Editing an antibody Fv against a Bacteroidota nuclear pore complex subunit

The starting design is an antibody Fv that sits across the C-terminal stretch of its target, a Bacteroidota protein annotated as a nuclear pore complex subunit. Every structure and effect described here is a computational prediction, with no binding measured.

Target sequence: MEGLELNALKISGNSYRPEVDFNPQTGDLIISGRSILENSPKFYDPIMDWFKAYAHRPAEKTRFHIKLDYFNTSSSKSLLNIIEILDEMHQSGKHIEILWYYSDEDMEELGEDYSHMIDIPFSFLKLN

Starting design: VH: QVQLVQSGAEVKKPGSSVKVSCKASGGTFSKYGISWVRQAPGQGLEWMGGIFPLKGSTNYAQKFQGRVTITADESTSTAYMELSSLRSEDTAVYYCARGKPYDGVGVMRVWGKGTTVTVSS VL: QSVLTQPPSVSAAPGQKVTISCSGSSSILELLAASWYQQLPGTAPKLLIYDNNKRPSGIPDRFSGSKSGTSATLGITGLQTGDEADYYCGTVDVSPSLVRVFGGGTKLTVL

Predicted starting complex, target first:
């Protein structure tokens, strides 16, 4: 019997927390909406645990879609920690890329800051 | 001002390969995504693929997957596009282009002048 | 077709206004911004419009872009004979892979 497959991670979003839709079979991992969380680790730590499990048997191609309209400083640190897990996977030879969606120049600049800090290839996608 | 200087025109036989070069003058090379676009006579623009040297990634249009290889040499600030198993339909002008820094698939802001490749039997 | 659709040609007299349309499927143009390129005869393409409606430095404001739903539009006012060129719209397609796509191009004739 093969080992356990990792379940998809789906979290409903609201006005304070993002929507999460991670498909471990296709490798399309999507986070979207707003992240205005006072206790960002409570929301993001289970997501980081999911990424750590995913890293053992990732999809052939992993595309992390970041479609955040806004996120506060606490969320920024949590997002960086997630991206660092992906960067470790990328440095080990896994196929990882980040799709950074933005509506305004402030969000574009934030994505550029992350791209400067890590080796994962970013692509910047202007939303309508 | 950055310029993209491409290699000269080539005449090739069907079944052979061609390797076109694109050298960036006056700037940091590795932090830019480099795209390759071709244009057959009287036809439109066709994106072939791109490379992001700093990040070590490539993307290819499905039509060219398996025939195109895009590489870069940071020491010479040069990107290369190699197309194999040439056919007469590959006769075209081949352009390189780049966008803004740290963006692997950005809009193409700076273009080379093009390299004419003619495939004749 | 999986690409962007443009009229093959448009024409207008000097001083007039012209628009060039670009339409695609909802999966291509509805989500992501359009760009426009000008190709003068015998030259490499040149970026005219990015992010639907922004002009790079050096592009005069008589060139404009807009986007609605699955359709993008390039507008050119005060037409000059030097505007006679091929015009291409473009965008990014993210599925199944991350690629740039172009429309078929529109030949503008200034009569």
């Amino acid at each position: 019997m093969e080992g356990l497959e990792l379940n998809a991670l789906k979290i409903s979003g609201n006005s304070y927390r993002p929507e999460v839709d991670f498909n471990p079979q296709t490798g399309d991992l999507i986070i979207s909406g707003r992240s205005i969380l006072e206790n960002s680790p409570k929301f993001y730590d289970p997501i980081m645990d999911w990424f750590k499990a995913y890293a053992h048997r990732p999809a052939e191609k992993t595309r992390f879609h970041i479609k955040l309209d806004y996120f506060n400083t606490s969320s920024s640190k949590s997002l960086l920690n997630i991206i660092e897990i992906l960067d470790e996977m990328h440095q080990s030879g896994k196929h990882i890329e980040i799709l950074w969606y933005y509506s305004d120049e402030d969000m574009e600049e934030l994505g550029e800051d992350y791209s400067h800090m890590i080796d994962i290839p970013f692509s910047f996608l202007k939303l309508n | 001002q950055v310029q993209l200087v491409q290699s000269g025109a080539e005449v090739k036989k069907p079944g052979s390969s061609v390797k076109v070069s694109c050298k960036a003058s006056g700037g940091t090379f590795s932090k830019y995504g480099i795209s390759w676009v071709r244009q057959a006579p009287g036809q439109g623009l066709e994106w072939m693929g791109g490379i992001f040297p700093l990040k070590g990634s490539t993307n290819y249009a499905q039509k060219f997957q398996g025939r195109v290889t895009i590489t870069a040499d940071e020491s010479t600030s040069t990107a290369y596009m190699e197309l194999s198993s040439l056919r007469s339909e590959d006769t075209a002008v081949y352009y390189c282009a780049r966008g803004k820094p740290y963006d692997g698939v950005g809009v193409m802001r700076v273009w080379g002048k093009g390299t004419t490749v003619t495939v004749s039997s | 077709q999986s690409v962007l659709t443009q009229p093959p040609s448009v024409s207008a007299a000097p001083g007039q206004k012209v628009t060039i349309s670009c339409s695609g499927s909802s999966s291509i143009l509805e989500l992501l911004a359009a760009s426009w390129y000008q190709q003068l005869p015998g030259t490499a393409p040149k970026l005219l419009i990015y992010d639907n409606n922004k002009r790079p430095s050096g592009i005069p404001d008589r060139f404009s872009g807009s986007k609605s739903g699955t359709s993008a539009t390039l507008g050119i006012t005060g037409l000059q004979t030097g505007d006679e060129a091929d015009y291409y719209c473009g965008t990014v397609d993210v599925s199944p892979s991350l690629v740039r796509v172009f429309g078929g191009g529109t030949k503008l004739t200034v009569l």

Numbering is sequential along each chain. Binder residues are marked HC (heavy chain) or LC (light chain), and unmarked residues belong to the target.

HC Lys55 hydrogen-bonds to the backbone of Ser115, Ile118 and Ile120, where a helix runs into a loop. CDR-H3 lies between that helix and the strand around Phe124. CDR-L3 covers Leu99 and Leu125, while CDR-L1 follows the target to its last residue, Asn128.

1. The edit is LC L32S, in CDR-L1, where the leucine rests against Tyr101 and Leu125. The candidate is expected to be a much weaker binder than the starting design. It cannot be placed reliably on the target, so its contacts are unknown. Serine is probably too small and polar to cover this hydrophobic patch.

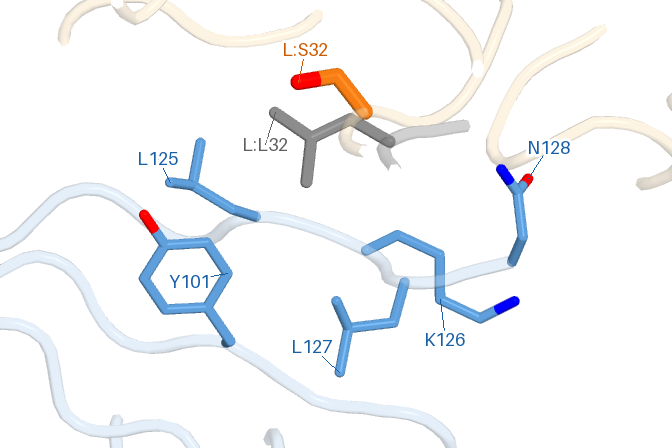
LC L32S overlaid on the parent pose near Tyr101 and Leu125, with the old side chain gray, the new one orange and target residues blue. Only one of the repeated predictions is pictured each time, with dashes for its possible hydrogen bonds; some don't hold up in repeat predictions, and the text doesn't count them.

2. HC K100R/LC D51Y changes a CDR-H3 lysine salt-bridged to Glu108 and Glu112, and a CDR-L2 aspartate lying against Lys126. The pair is predicted to weaken binding greatly. No dependable binding arrangement emerges. Arginine's different shape or the loss of an acid beside Lys126 could be responsible.

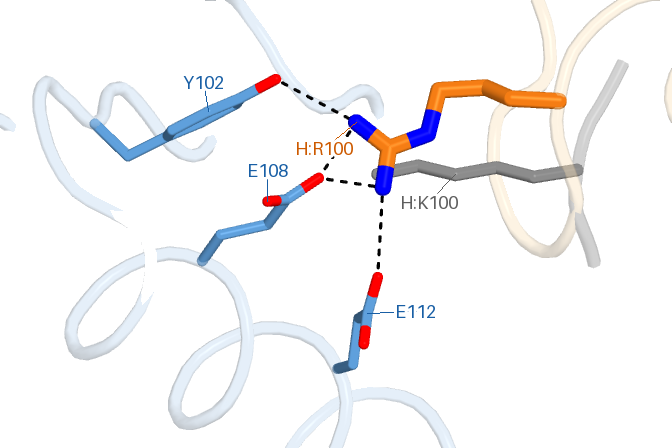
HC K100R with Tyr102, Glu108 and Glu112.

3. LC D51I/N52R/L98Q replaces the aspartate against Lys126, an asparagine hydrogen-bonded to Asn128 and a CDR-L3 leucine touching Leu99. A weaker binder is expected. Its position on the target is uncertain, and the loss cannot be assigned to any one edit.

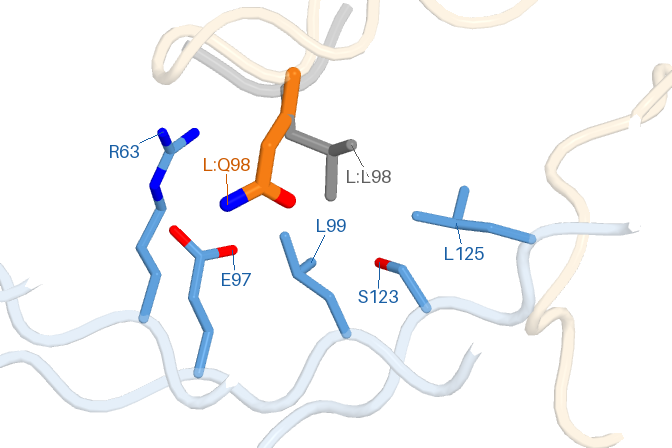
LC L98Q overlaid on the parent pose near Leu99, Ser123 and Leu125.

4. HC Y102N/LC S97A alters a CDR-H3 tyrosine that leans on His116 and a CDR-L3 serine that grazes Arg63. Predicted binding weakens sharply. The modelled complex is too uncertain to give contacts. Losing the aromatic ring against the helix is a plausible cause, though that edit is not isolated.

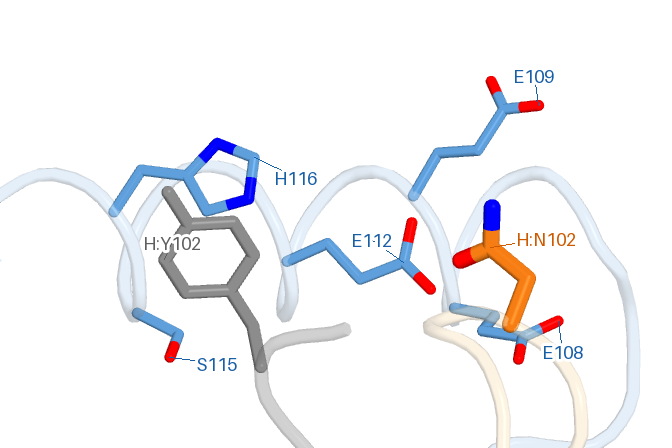
HC Y102N overlaid on the parent pose near Glu112, Ser115 and His116.

5. HC D103N edits the CDR-H3 aspartate that lies against Phe124 and hydrogen-bonds to its backbone. This is predicted to strengthen binding, and the candidate becomes the parent sequence. Asparagine keeps those contacts, and HC Lys55 gains a hydrogen bond to Ser115, while the salt bridges from HC Lys100 to Glu112 and LC Lys54 to Glu105 disappear. A neutral amide may be easier than a charge to bury against the strand.

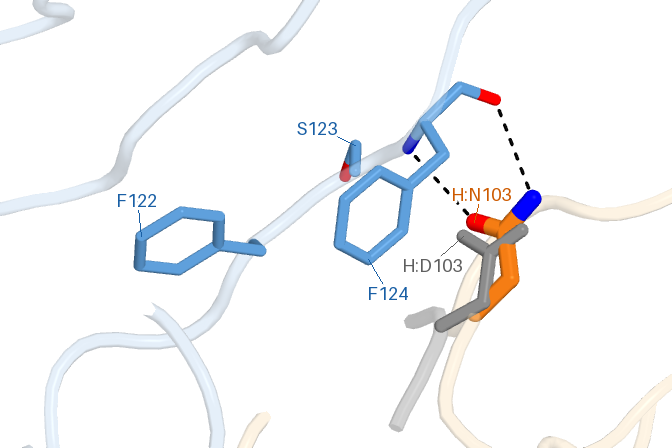
HC D103N with Phe122, Ser123 and Phe124.

6. The edits are HC V105Y/LC L32F/LC L98V. In the parent sequence, HC Val105 touches Ser123, LC Leu32 covers Tyr101, Leu125 and Leu127, and LC Leu98 meets Leu125. Predicted binding is essentially unchanged, so the edits are not kept. The tyrosine only brushes Ser123, the phenylalanine covers the same patch as before, and the new valine lies on Leu99 and Ser123. HC Asn103 trades its hydrogen bond with Phe124 for bonds to Glu108 and Glu112. Gains and losses may cancel.

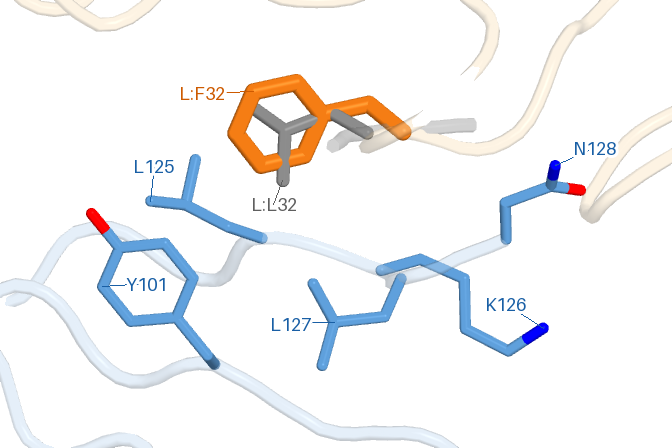
LC L32F with Tyr101, Leu125 and Leu127.

7. LC L31S/L98V changes a CDR-L1 leucine that touches Leu127 and pairs its backbone with Asn128, along with the CDR-L3 leucine on Leu125. The candidate is expected to be a stronger binder and becomes the parent sequence. Serine keeps the backbone bond but gives up Leu127. LC Val98 settles on Leu99 and Ser123, and LC Val94 now reaches Leu125, suggesting that the shorter side chain lets CDR-L3 fit the strands more closely.

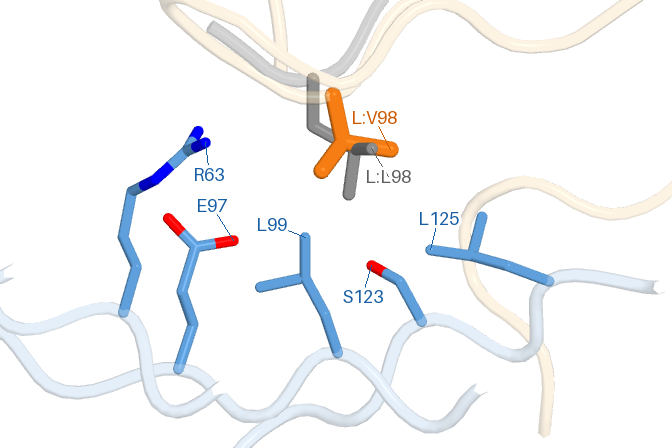
LC L98V with Leu99, Ser123 and Leu125.

8. LC L32K/A33Q replaces the leucine on Tyr101 and Leu125 and the neighbouring alanine, which lies against Lys126 and pairs with its backbone. A far weaker binder is expected. There is no trustworthy placement to inspect. A charge on the hydrophobic patch, crowding beside Lys126, or both could explain the loss.

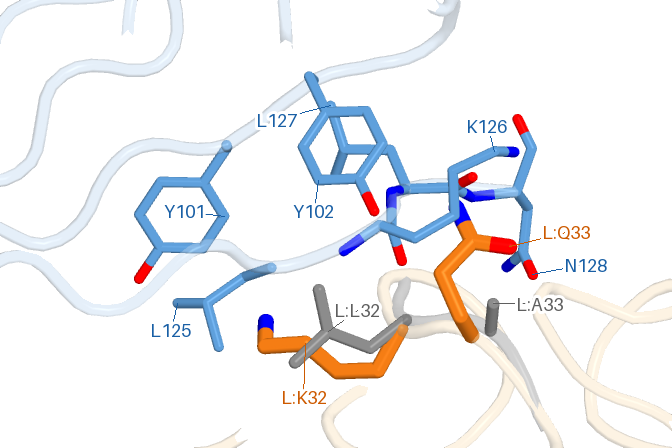
LC L32K/A33Q overlaid on the parent pose near Tyr101, Leu125 and Lys126.

9. LC S31L returns leucine to a position where serine offers only a backbone bond to Asn128. The edit is predicted to leave binding about the same, and the parent sequence keeps serine. Leucine retains the bond and recovers contact with Leu127, which apparently adds little. This points to LC L98V as the useful edit in candidate 7.

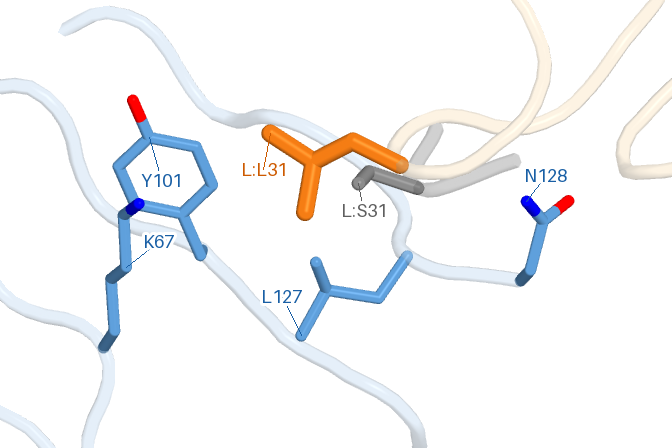
LC S31L with Tyr101, Leu127 and Asn128.

10. LC A33D puts an acid in place of the alanine that touches Lys126 and bonds to its backbone. It is predicted to weaken binding severely. The Lys126 contacts persist, but no salt bridge appears. LC Leu32 loses Leu125, and HC Lys55 loses its bond to Ile120. A larger, charged group so close to paired backbones probably disturbs the seating of the Fv.

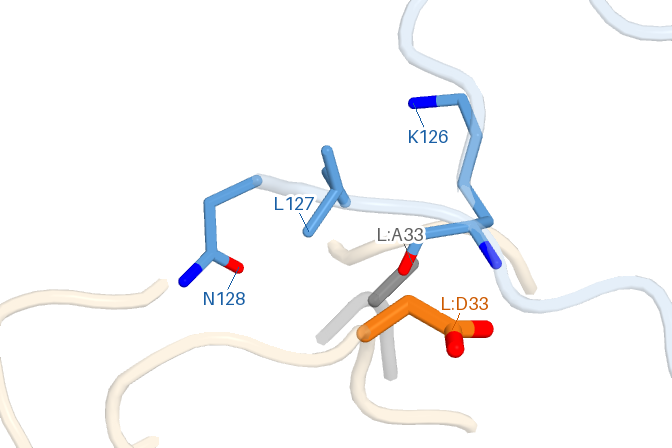
LC A33D with Lys126, Leu127 and Asn128.

11. HC S57D edits a CDR-H2 serine resting on Pro121. The candidate is expected to be a weaker binder. Aspartate keeps that contact and hydrogen-bonds to His90, while HC Phe52 meets Pro121 and HC Gly104 pairs with the Phe122 backbone. However, HC Lys55 loses its bonds to the backbone of Ser115, Ile118 and Ile120, which seem to matter more than the additions.

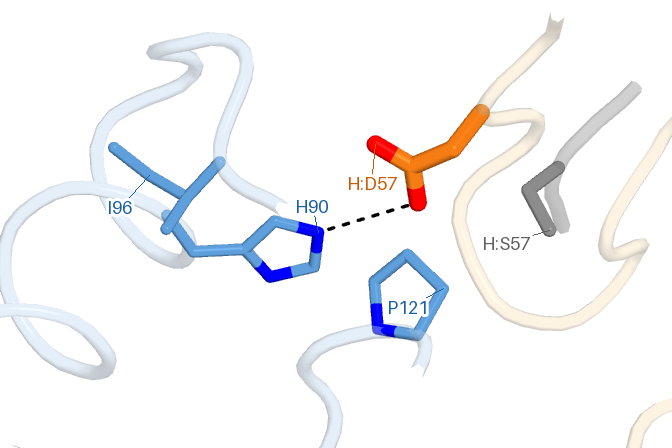
HC S57D with His90, Ile96 and Pro121.

12. The edits are HC F52L/LC S31L/LC S97D. Beforehand, HC Phe52 has no lasting target contact, LC Ser31 pairs with the Asn128 backbone, and LC Ser97 just reaches Arg63. Together the edits are predicted to strengthen binding, and all enter the parent sequence. LC Asp97 forms a salt bridge with Lys61, LC Leu31 regains Leu127 and adds a bond to Asn128, and HC Leu52 finds no steady partner. Nearby, HC Tyr102 gains Glu112 and HC Val105 leaves Ser123. Since LC S31L alone is neutral, the salt bridge is an attractive explanation, but no candidate isolates it.

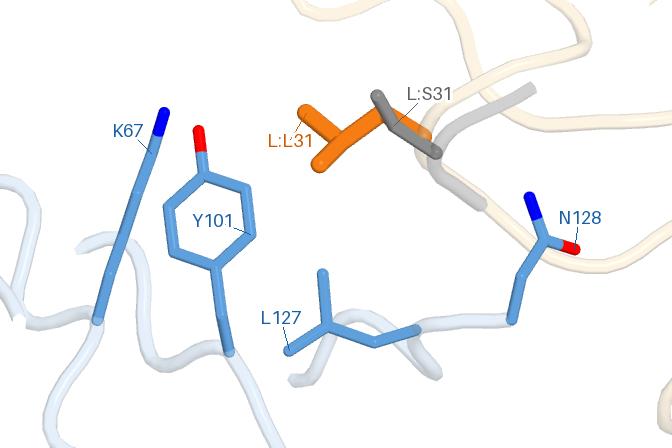
LC S31L with Lys67, Tyr101, Leu127 and Asn128.

13. HC S57L/LC L31W enlarges the serine on Pro121 and the leucine that contacts Leu127 and Asn128. Much weaker binding is predicted. HC Leu57 touches Glu97 as well as Pro121. LC Trp31 keeps only the backbone pairing with Asn128, and both it and LC Leu32 are now off Leu127. The indole may be too bulky here, although the HC edit could also contribute.

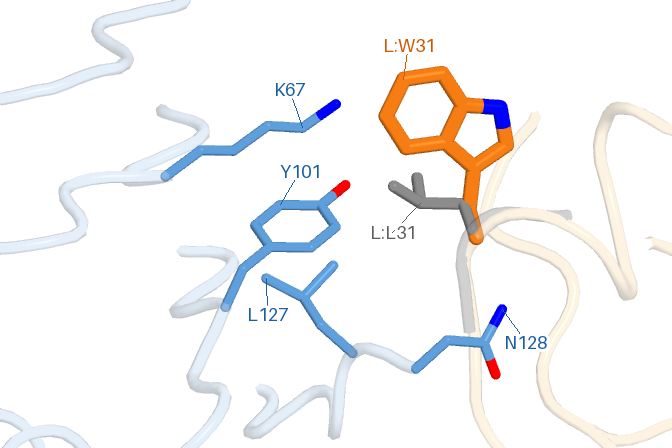
LC L31W with Tyr101, Leu127 and Asn128.

14. HC Y102S/HC N103Y/LC E30Q changes the tyrosine on Glu112 and His116, the asparagine at Phe124, and a CDR-L1 glutamate whose backbone bonds to Asn128. The candidate is expected to be a far weaker binder. HC Ser102 takes over the Phe124 contacts, and HC Tyr103 moves to Glu97, Pro121, Phe122 and Ser123. LC Gln30 keeps its bond, but LC Val94 loses its own to Arg63. CDR-H3 appears to slip along the strand, plausibly at the cost of its packing on the helix.

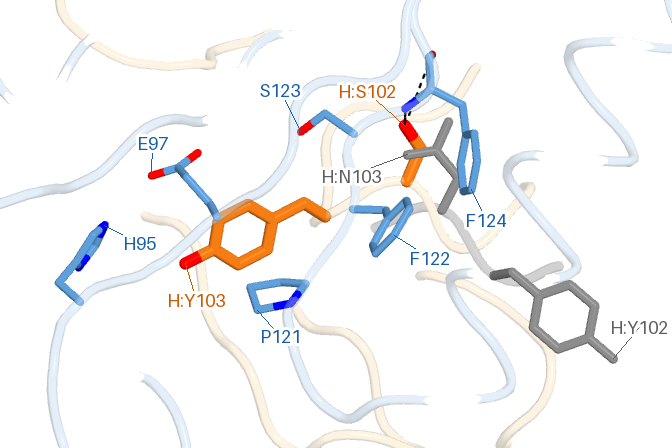
HC Y102S/N103Y near Glu97, Pro121, Phe122, Ser123 and Phe124, with the parent overlaid on the new pose.

15. LC L32Q places an amide where leucine covers Tyr101, Leu125 and Leu127. The edit is predicted to weaken binding. Glutamine merely skims Tyr101, Lys126 and Asn128, and LC Leu31 loses Leu127 and a bond to Asn128. As with serine, a polar side chain seems a poor match for this patch.

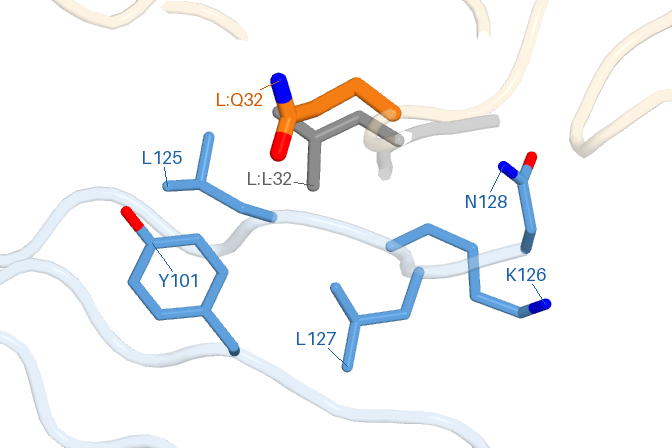
LC L32Q with Tyr101, Leu125, Lys126, Leu127 and Asn128.

16. HC Y102H/LC L32I swaps the tyrosine on Glu112 and His116 for a smaller ring, and the leucine on Tyr101, Leu125 and Leu127 for its isomer. The expected result is a weaker binder. Histidine makes only glancing contact with His116, Phe122 and Phe124, and isoleucine holds Tyr101 alone. Shape probably matters as well as chemical class, though the two effects cannot be separated.

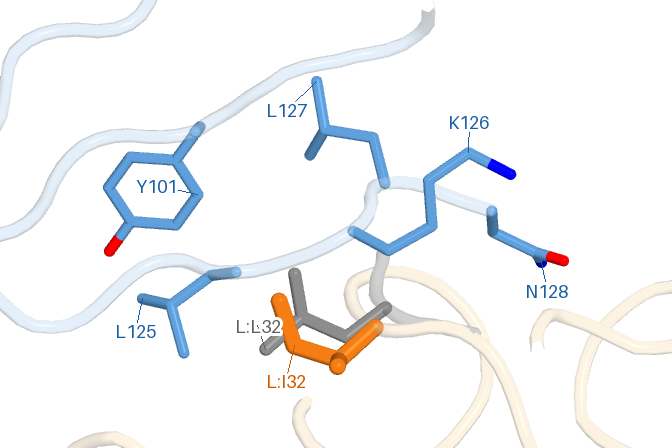
LC L32I with Tyr101, Leu125 and Leu127.

The best design is candidate 12, which differs from the start by HC F52L/D103N and LC S97D/L98V. It is expected to be a much stronger binder than the starting design, and its interface is modelled with confidence.

Final design: VH: QVQLVQSGAEVKKPGSSVKVSCKASGGTFSKYGISWVRQAPGQGLEWMGGILPLKGSTNYAQKFQGRVTITADESTSTAYMELSSLRSEDTAVYYCARGKPYNGVGVMRVWGKGTTVTVSS VL: QSVLTQPPSVSAAPGQKVTISCSGSSSILELLAASWYQQLPGTAPKLLIYDNNKRPSGIPDRFSGSKSGTSATLGITGLQTGDEADYYCGTVDVSPDVVRVFGGGTKLTVL

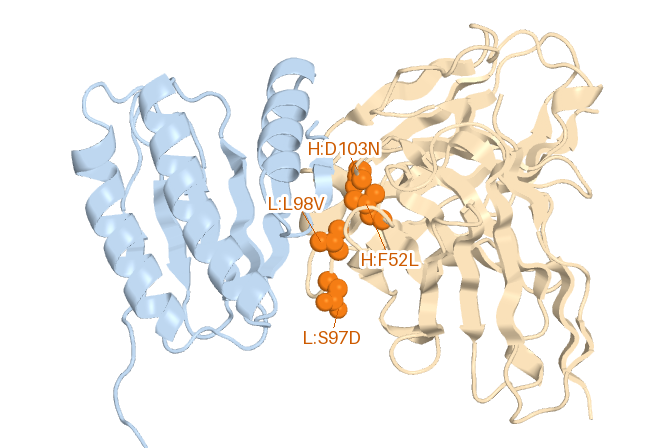
The final complex, with the target pale blue, the binder pale orange and the side chains that differ from the start as orange spheres.

The predictions favor a binder that follows the target's last strand and tail with backbone hydrogen bonds while covering the adjacent hydrophobic surface. LC position 32 does best with a sizeable nonpolar side chain over Tyr101, Leu125 and Leu127: leucine, or possibly phenylalanine. Beside it, they favor a small alanine at LC 33, while LC 31 accepts leucine or serine. In CDR-L3 they favor valine at LC 98 against Leu99 and, less certainly, aspartate at LC 97 facing Lys61.

On the heavy chain, the favored arrangement has neutral asparagine at HC 103 against Phe124. It also retains HC Lys55 at the end of the helix, HC Lys100 at Glu108 and HC Tyr102 on His116, though none of these is edited alone. The predictions argue against polar residues at LC 32 and aspartate at LC 33 or HC 57. From combined edits only, they also caution against tryptophan at LC 31, shrinking HC Tyr102 and replacing LC Asp51. An added contact appears to be a poor trade when it displaces established bonds to the target's backbone.